A binder for this site on a Fis family transcriptional regulator from Burkholderiaceae faces a mixed chemical problem. Helices present leucine, isoleucine and valine among charged and polar side chains, next to an acidic loop. Covering a nonpolar surface is usually favorable, but any polar group that loses its water in the process needs a new partner.

The target sequence is: MRRTPLSREQLLPIAPGKARTLSLKSHLALAALRQGHGNEDLASELLKTLYLTFFANEAEKRNGLFETFLAAELALKACIHHAVTADEWRLDPSHCEVIEAVLRAYDAQLASRSSFIMHLSG

The starting binder, an antibody Fv with VH and VL chains, is: VH: QVQLVQSGAEVKKPGASVKVSCKASGYTFTSFLTHWVRQAPGQGLEWMGYIKHSKGTAKYNEKFRGKATMTSDTSASTAYMELSSLRSDDTAVYYCARTLRDGFGFGYWGQGTTVTVSS VL: DIVMTQSPSTLSASVGDRVTITCKASQDVFFALAWYQQKPGKAPKLLISDADTLQSGVPSRFSGSGSGTEFTLTISSLQPDDFATYFCQQLWSEPSTFGQGTKLEIK

The two are predicted to dock like this:
């Protein structure tokens, strides 16, 4: 699957309240999928978050996320494949764990975007 | 080894109904949806819906709600689709299909059942 | 409904040509895109799943690419067996929808 490049808006500073709302939305989507209460909208939300996290990490030239992102993308793909195959949402614990790791990186990115402290590339 | 074998061609008059069967083998029938796809002569493919065999519940493309009824007999590993109140524009080839286990795509297709509706 | 628009509708080509068929989705379908080949009187045959995953037994001259809303099927060196009609399908959103088809004809 090809990913959409980040938009200008997706890289701008954001208010701390908005950062919390975006974080909660992503974690609730994962929780719903874990509980078998998923649907295409929640899966879309998580996929968009995974790609936003990966592209933001690449834009900031941070290392270490590539293998975690691939594992998370495969985990979510497996969940969605099962839903299409059997109309059942299933996400086992190991798949949840890798997706959560990417969401932790997303949370760090949101915190950085909501900070008043200027970050110097370095 | 996965096979979907459909019932033979049907010729019907307007107003009649027809029931097409799709017998599955080589896999756990209740672990997969059975999809139905139609193709009118010289036309493209249209997804009609699926049946979830474990629950006996179907989901329909809105275009075919009220026209198609999807059922199954899990003891015979056979899916059925009934078309009611047939019209000439129901003339088409009807396929059953199953997805891949680990991919987006219909990896397995029945051979198709031609339904011809003519006066 | 997500509309899948294929182009071109008809393509004339010679053996050995490189052929590209495109499929555009009206909404994001991510990786949930399949390509099929269909010959007259036969059921469709799955060539590509998940936008770019070649199916077992399909010749390596076939490849798929793209994601989101734009997808391509490429045949790197056209063979006589490849003259057929090609369809894309999105499997992301219900109802699942197919492109209108691309008929590949011998020039």
């Amino acid at each position: 699957m090809r990913r959409t490049p980040l938009s200008r808006e997706q890289l701008l500073p954001i208010a701390p309240g908005k950062a919390r709302t975006l974080s909660l939305k992503s974690h609730l989507a994962l929780a719903a999928l874990r509980q078998g209460h998923g649907n295409e909208d929640l899966a879309s939300e998580l996929l968009k978050t995974l790609y936003l996290t990966f592209f933001a990490n690449e834009a900031e030239k941070r290392n270490g996320l590539f293998e975690t992102f691939l594992a998370a993308e495969l985990a979510l793909k497996a969940c969605i494949h099962h839903a299409v195959t059997a109309d059942e949402w299933r996400l086992d614990p190991s798949h949840c764990e890798v997706i959560e790791a990417v969401l932790r990186a997303y949370d760090a990115q949101l915190a950085s975007r909501s900070s008043f402290i200027m970050h110097l590339s370095g | 080894q996965v096979q979907l074998v459909q019932s033979g061609a049907e010729v019907k008059k307007p107003g009649a109904s027809v029931k097409v069967s799709c017998k599955a083998s080589g896999y756990t029938f209740t672990s997969f949806l059975t999809h139905w796809v139609r193709q009118a002569p010289g036309q493209g493919l249209e997804w009609m819906g699926y049946i979830k065999h474990s629950k006996g519940t179907a989901k329909y493309n809105e275009k075919f709600r009220g026209k198609a009824t999807m059922t199954s007999d899990t003891s015979a590993s056979t899916a059925y689709m009934e078309l009611s109140s047939l019209r000439s524009d129901d003339t088409a080839v009807y396929y059953c299909a199953r997805t891949l286990r680990d991919g987006f795509g219909f990896g397995y297709w029945g051979q198709g059942t031609t339904v011809t509706v003519s006066s | 409904d997500i509309v899948m628009t294929q182009s071109p509708s008809t393509l004339s080509a010679s053996v050995g040509d490189r052929v590209t068929i495109t499929c555009k989705a009206s909404q994001d379908v991510f990786f949930a895109l399949a390509w099929y080949q269909q010959k007259p009187g036969k059921a469709p045959k799955l060539l590509i799943s998940d936008a770019d995953t070649l199916q077992s037994g399909v010749p390596s001259r076939f490849s798929g690419s793209g994601s989101g809303t734009e997808f391509t099927l490429t045949i790197s060196s056209l063979q006589p067996d490849d003259f057929a009609t090609y369809f894309c399908q999105q499997l992301w959103s219900e109802p699942s929808t197919f492109g209108q088809g691309t008929k590949l004809e011998i020039k």

Residues are numbered sequentially along each chain, not by an antibody convention. All structures and binding effects described here are computed rather than measured. Each variant is made from the incumbent, the best design so far, and compared with it.

## Variant 1: VL position 30

VL Phe30, in CDR-L1, rests against target Ser44, Leu47 and Lys48. Does mutating phenylalanine 30 to serine lose or gain predicted affinity?

Result: It loses a great deal, and the starting design remains the incumbent. The variant has no reliable modelled pose, but serine is probably too small and polar to cover this stretch of helix.

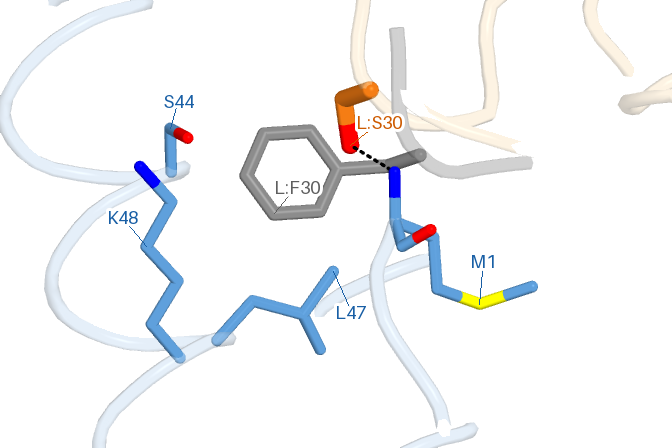
VL phenylalanine 30 to serine, with the old side chain in gray, the new one in orange, and target Met1, Ser44, Leu47 and Lys48 in blue. Throughout, dashed lines are the polar contacts of just the one model drawn; the text goes by what most predictions agree on, which may be fewer bonds.

## Variant 2: VH position 33

VH Leu33, in CDR-H1, lies against target Thr85, Ala86 and Asp87, and its backbone hydrogen-bonds to that of Thr85. How does leucine 33 to asparagine rank in predicted binding?

Result: Far below the incumbent, with no dependable placement on the target. Asparagine could offer the same backbone bond, so the likelier cost is the loss of leucine's nonpolar packing.

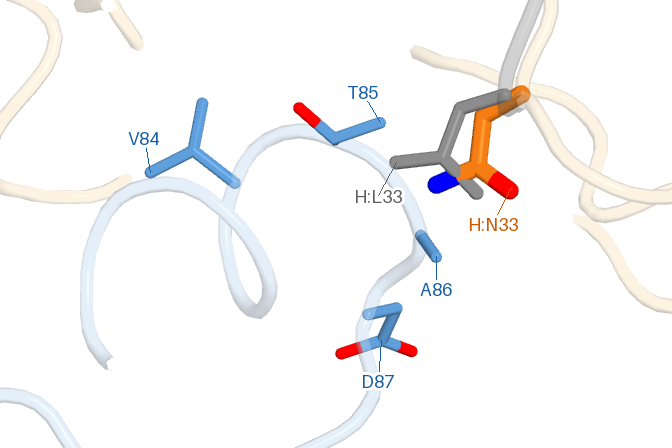
VH leucine 33 to asparagine, laid onto the earlier design's pose, with target Val84, Thr85, Ala86 and Asp87.

## Variant 3: VH position 99

VH Thr99, in CDR-H3, hydrogen-bonds to target Thr85. Does threonine 99 to alanine make the modelled association less stable?

Result: Yes, much less stable, and the binding geometry becomes uncertain. Alanine lacks both the hydroxyl and one methyl group's worth of bulk, so bonding and fit may suffer together.

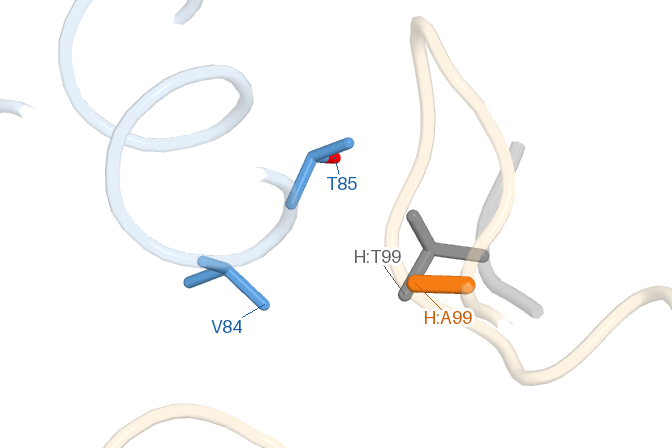
VH threonine 99 to alanine, with target Val84 and Thr85.

## Variant 4: VL position 30

Target Lys48 borders the patch that VL Phe30 covers, along with Ser44 and Leu47. Is phenylalanine 30 to glutamate expected to lose or gain affinity?

Result: It loses heavily in the prediction, and its contacts cannot be assigned. As with serine, the missing ring is a plausible cause, and an opposite charge nearby does not appear to compensate.

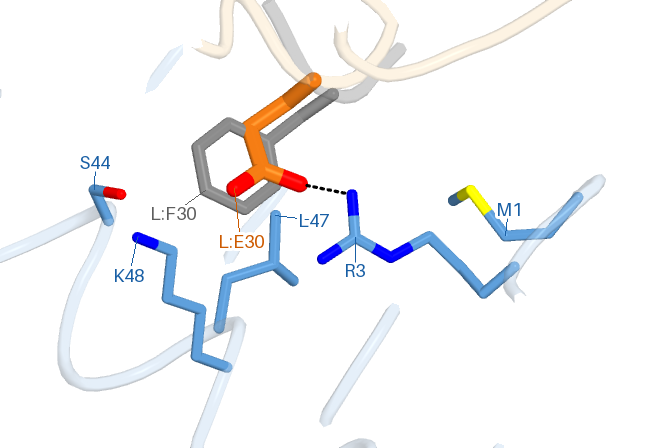
VL phenylalanine 30 to glutamate, with target Met1, Arg3, Ser44, Leu47 and Lys48.

## Variant 5: VH position 52 and VL position 29

VH Lys52, in CDR-H2, forms a salt bridge with target Glu88 and hydrogen-bonds to the backbone of Asp87. VL Val29, in CDR-L1, has no consistent target contact. Where do lysine 52 to glutamate and valine 29 to isoleucine together rank in predicted binding?

Result: Far below the incumbent, without a trustworthy pose. The acidic loop may repel the new glutamate, although the effects of the two mutations cannot be separated.

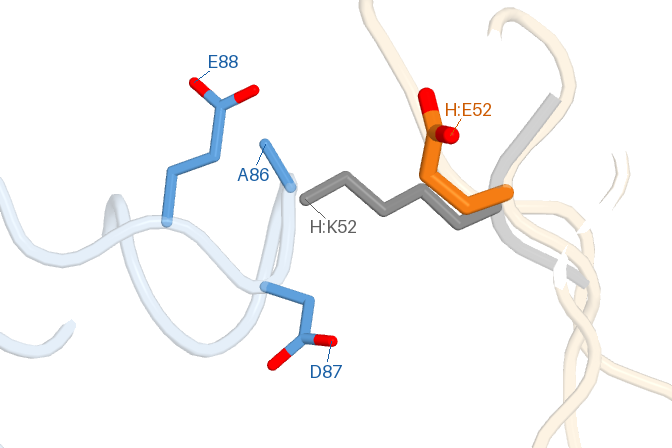
VH lysine 52 to glutamate, laid onto the earlier design's pose, with target Ala86, Asp87 and Glu88.

## Variant 6: VH position 99

The incumbent retains VH Thr99 and its hydrogen bond to target Thr85. Does threonine 99 to glutamine destabilize the computed complex?

Result: Yes, severely, and no clear binding arrangement emerges. Glutamine can form hydrogen bonds but is longer than threonine. Taken with alanine, this suggests that size and shape matter here.

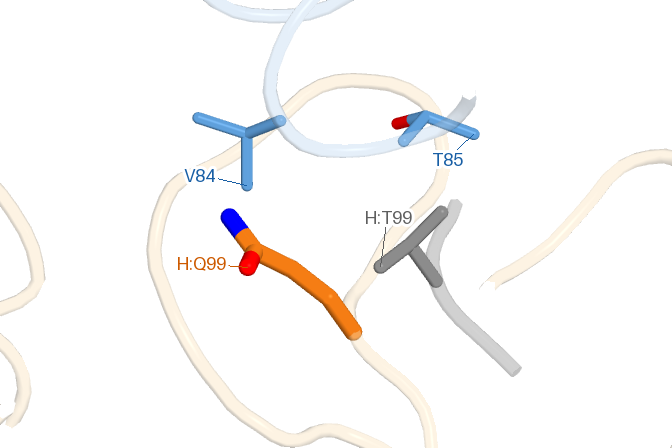
VH threonine 99 to glutamine, with target Val84 and Thr85.

## Variant 7: VL position 92

VL Trp92, in CDR-L3, covers target Ala43, Ser44, Leu47 and Ile80 and hydrogen-bonds to Ser44. Does tryptophan 92 to tyrosine raise or lower predicted affinity?

Result: It lowers it sharply, leaving the pose unresolved. Tryptophan's fused rings span two helical segments, and tyrosine's single ring probably cannot fill the same space.

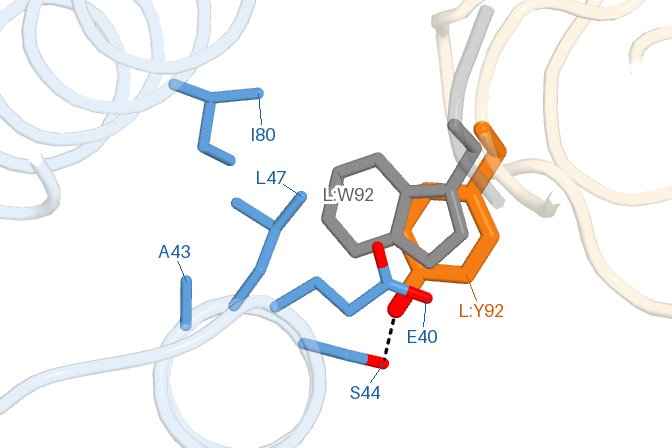
VL tryptophan 92 to tyrosine, with target Glu40, Ala43, Ser44, Leu47 and Ile80.

## Variant 8: VL position 94

VL Glu94, in CDR-L3, only grazes target Glu40. How does glutamate 94 to tyrosine rank in modelled binding?

Result: Above the incumbent, which it replaces. VL Tyr94 merely brushes target Val84, and VL Trp92 loses its hydrogen bond to target Ser44, so new contacts do not explain the gain. Removing a negative charge near target Glu40 may relieve repulsion.

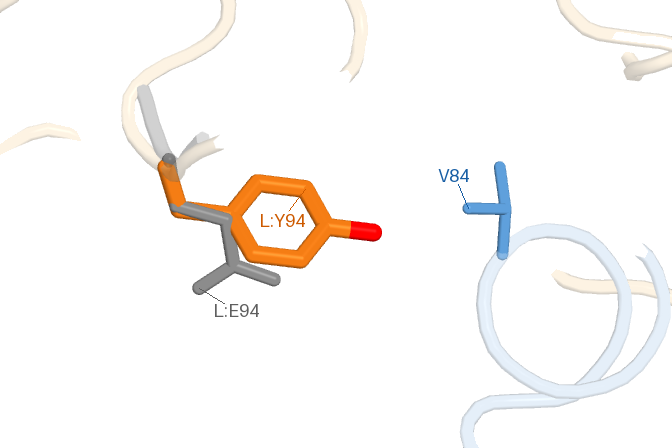
VL glutamate 94 to tyrosine, with target Val84.

## Variant 9: VL positions 31 and 51

VL Phe31, in CDR-L1, sits against target Arg2, Leu47 and Lys77, while VL Ala51, in CDR-L2, makes no lasting contact. Do phenylalanine 31 to valine and alanine 51 to aspartate make the predicted association less stable?

Result: Yes, far less stable, and the variant cannot be placed with confidence. Lost aromatic surface, an awkwardly placed charge, or both could be responsible.

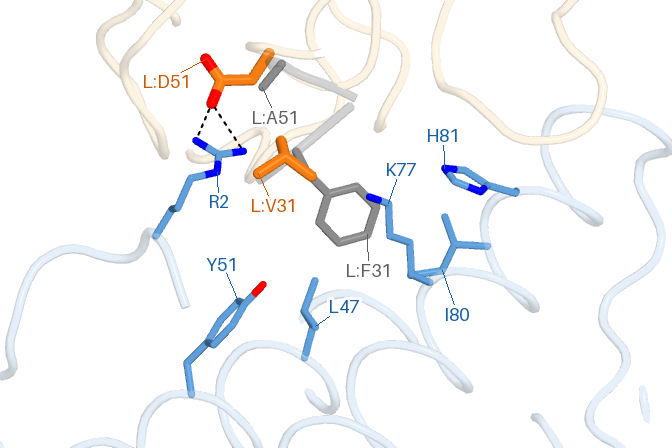
VL phenylalanine 31 to valine and alanine 51 to aspartate, with target Arg2, Leu47, Tyr51, Lys77, Ile80 and His81.

## Variant 10: VH position 31 and VL position 94

VH Ser31, in CDR-H1, skims target Thr85 and Ala86, much as VL Tyr94 skims target Val84. Do serine 31 to aspartate and tyrosine 94 to arginine lose or gain predicted affinity?

Result: They gain, and both pass into the new incumbent. VH Asp31 stays marginal, while VL Arg94 makes a salt bridge and a backbone hydrogen bond with target Glu40.

Elsewhere, VH Lys59 pairs with target Asp87, and VH Leu100 and Arg101 gain backbone hydrogen bonds to target His81. VH Arg101 gives up its backbone bond to target Thr85, and VL Asp50 its bond to His81. A positive charge facing acidic residues is a reasonable explanation, but neither mutation is tested alone.

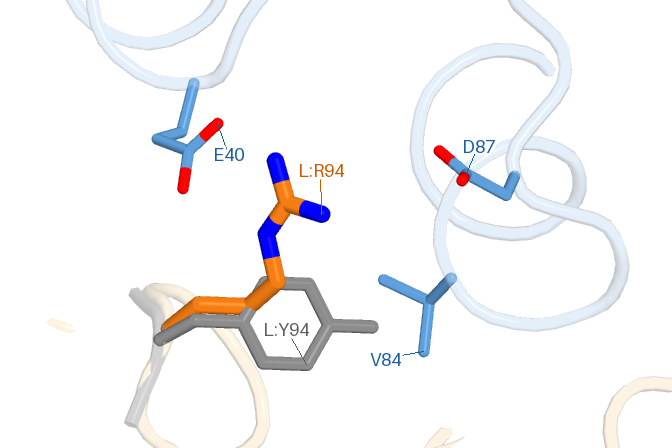
VL tyrosine 94 to arginine, with target Glu40, Val84 and Asp87.

## Variant 11: VL position 96

VL Ser96, in CDR-L3, does not steadily engage the target. Where does serine 96 to phenylalanine stand in computed binding?

Result: Above the incumbent, so the mutation is carried forward. The new ring reaches target Val84, and VL Ser93 gains a hydrogen bond to target Glu40. Phenylalanine probably buries nonpolar surface that serine is too short to cover.

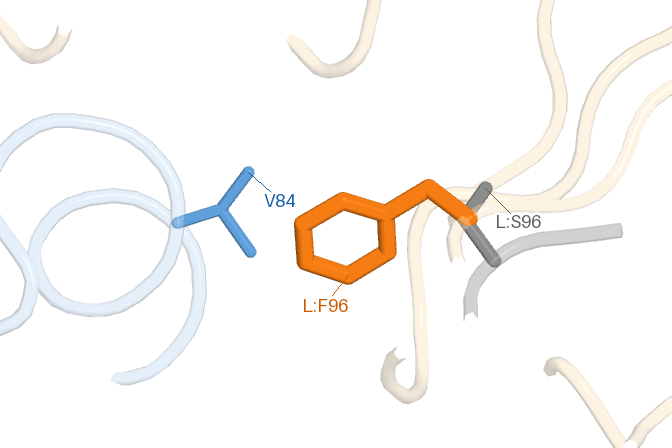
VL serine 96 to phenylalanine, with target Val84.

## Variant 12: VH positions 35 and 102

VH His35, in CDR-H1, has only slight contact with target Val84, as does VH Asp102, in CDR-H3, with target His81. Do histidine 35 to glycine and aspartate 102 to threonine destabilize the modelled association?

Result: Yes, greatly, and no reliable pose remains. Such faint contacts do not explain the drop. Glycine might leave a cavity beneath the binding loops, or threonine might reshape CDR-H3.

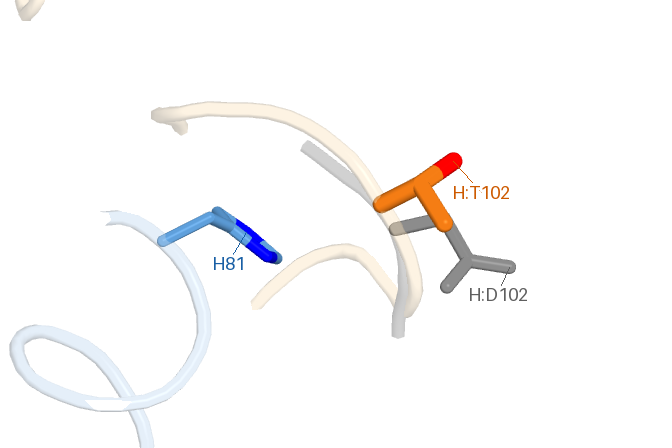
VH aspartate 102 to threonine, with target His81.

## Variant 13: VH positions 101 and 103

VH Arg101 and Gly103, in CDR-H3, make backbone hydrogen bonds to target His81. Do arginine 101 to proline and glycine 103 to alanine lose or gain expected affinity?

Result: Neither, to any clear degree, so the incumbent stays. VH Pro101 just reaches target Thr85, and VH Ala103 just reaches His81. VH Leu100 loses its bond to His81, VH Phe104 its packing against target Lys77, and VL Arg94 the salt bridge it makes with target Asp87 in the incumbent. New hydrogen bonds to His81 from the VH Asp102 backbone and VL Asp50 may offset these losses.

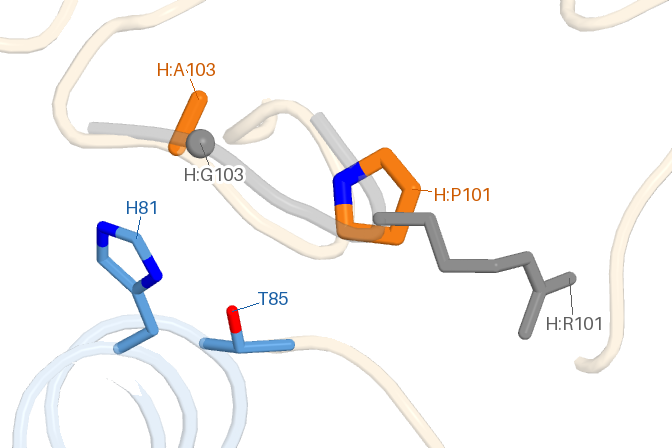
VH arginine 101 to proline and glycine 103 to alanine, with target His81 and Thr85.

## Variant 14: VL position 31

In the incumbent, VL Phe31 leans on target Leu47 and Lys77. How does phenylalanine 31 to aspartate rank in predicted binding?

Result: Below the incumbent. VL Asp31 keeps contact with Lys77 and forms a salt bridge with it, but leaves Leu47. VH Phe104 and VL Asp50 stop packing against Lys77, and VH Leu100 loses its bond to target His81. VL Trp92 regains its bond to target Ser44, and VL Arg94 its salt bridge with target Glu40, yet the added polar contacts seem worth less than the lost packing.

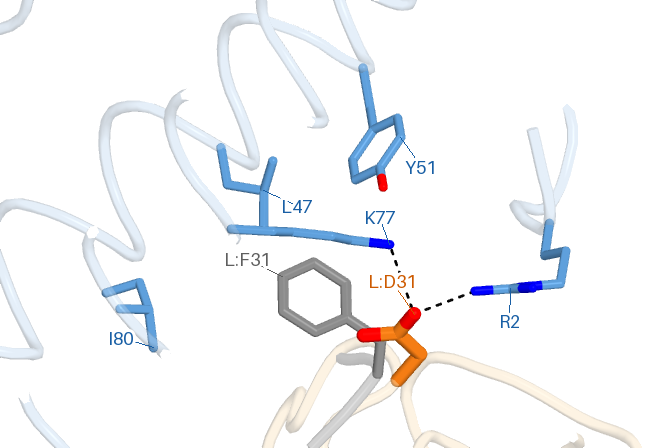
VL phenylalanine 31 to aspartate, with target Arg2, Leu47, Tyr51, Lys77 and Ile80.

## Variant 15: VH position 101

VH Arg101 meets target His81 through a backbone hydrogen bond. Does arginine 101 to asparagine make the computed association less stable?

Result: No, predicted stability is about the same, and the incumbent is kept. VH Asn101 has only glancing contact with His81. Together with the proline variant, this suggests that neither the arginine side chain nor this bond is essential.

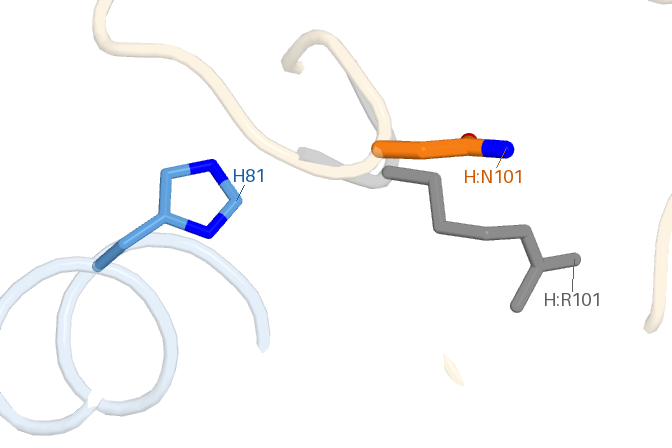
VH arginine 101 to asparagine, with target His81.

## Variant 16: VH position 104

VH Phe104, in CDR-H3, nestles among target Lys77, Ile80, His81 and Val84. Does phenylalanine 104 to tyrosine lose or gain modelled affinity?

Result: It loses by a wide margin. The ring still meets Ile80, His81 and Val84, but no longer Lys77. VH Leu100, Arg101 and Gly103 lose their backbone bonds to His81, while VL Asp50 gains a hydrogen bond to it. The added hydroxyl may be hard to accommodate in this snug position, displacing the loop.

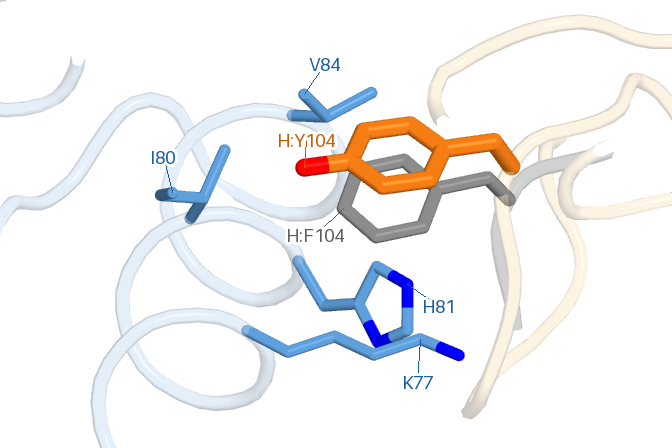
VH phenylalanine 104 to tyrosine, with target Lys77, Ile80, His81 and Val84.

## Variant 17: VH position 103 and VL position 95

VH Gly103 bonds to target His81 through its backbone, and VL Pro95, in CDR-L3, has no regular target contact. Where do glycine 103 to serine and proline 95 to serine rank in predicted binding?

Result: About level with the incumbent, so neither is kept. VH Ser103 touches His81 lightly, and VL Ser95 remains unengaged. The bonds from VH Lys59, Thr99 and Leu100 to target Asp87, Thr85 and His81, respectively, disappear. The VH Asp102 backbone and VL Asp50 again bond to His81, perhaps compensating.

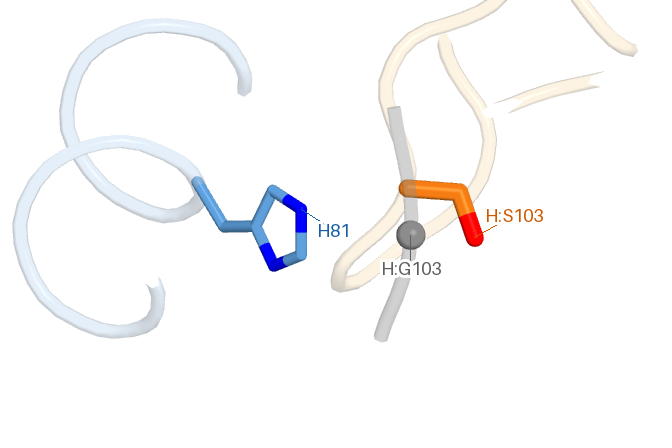
VH glycine 103 to serine, with target His81.

## What does this target want from a binder?

The best design overall is variant 11, which ranks far above the start in predicted binding. Its net mutations are VH serine 31 to aspartate, VL glutamate 94 to arginine and VL serine 96 to phenylalanine.

Its sequence is: VH: QVQLVQSGAEVKKPGASVKVSCKASGYTFTDFLTHWVRQAPGQGLEWMGYIKHSKGTAKYNEKFRGKATMTSDTSASTAYMELSSLRSDDTAVYYCARTLRDGFGFGYWGQGTTVTVSS VL: DIVMTQSPSTLSASVGDRVTITCKASQDVFFALAWYQQKPGKAPKLLISDADTLQSGVPSRFSGSGSGTEFTLTISSLQPDDFATYFCQQLWSRPFTFGQGTKLEIK

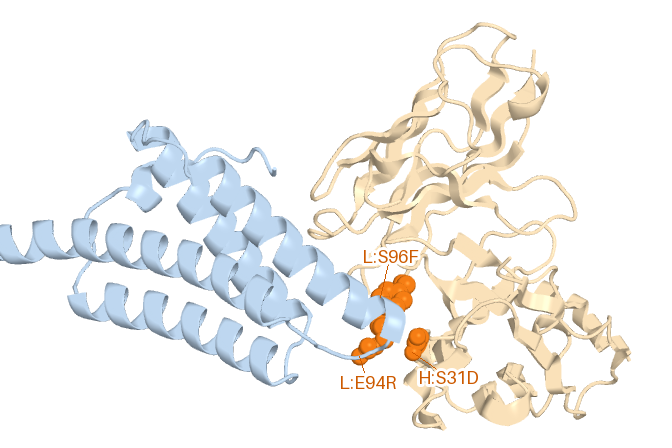
The whole final complex, with the target in pale blue, the binder in pale orange and the side chains that differ from the start as orange spheres.

The predictions favor aromatic coverage of the target's helices. VL Phe30, Phe31 and Trp92 gather around target Leu47, while VH Phe104 and VL Phe96 meet at target Val84. Near target Thr85, they favor a nonpolar leucine at VH 33 and a compact threonine at VH 99, whose fit may matter more than its hydrogen bond, since variant 17 loses that bond at no clear cost.

Toward target Glu40, Asp87 and Glu88, the predictions lean to positive side chains, namely VL Arg94 and VH Lys52 and Lys59, though this rests on modelled contacts and paired mutations. In the best design, all of these engage target Asp87. VH 101 and 103 and VL 95 tolerate the substitutions tried.

The predictions argue against shrinking the aromatic side chains, trading them for charges, adding a hydroxyl to VH Phe104, or placing glutamate at VL 94 and probably VH 52. They also favor leaving the VH His35 and Asp102 pair in place, despite its light contact with the target.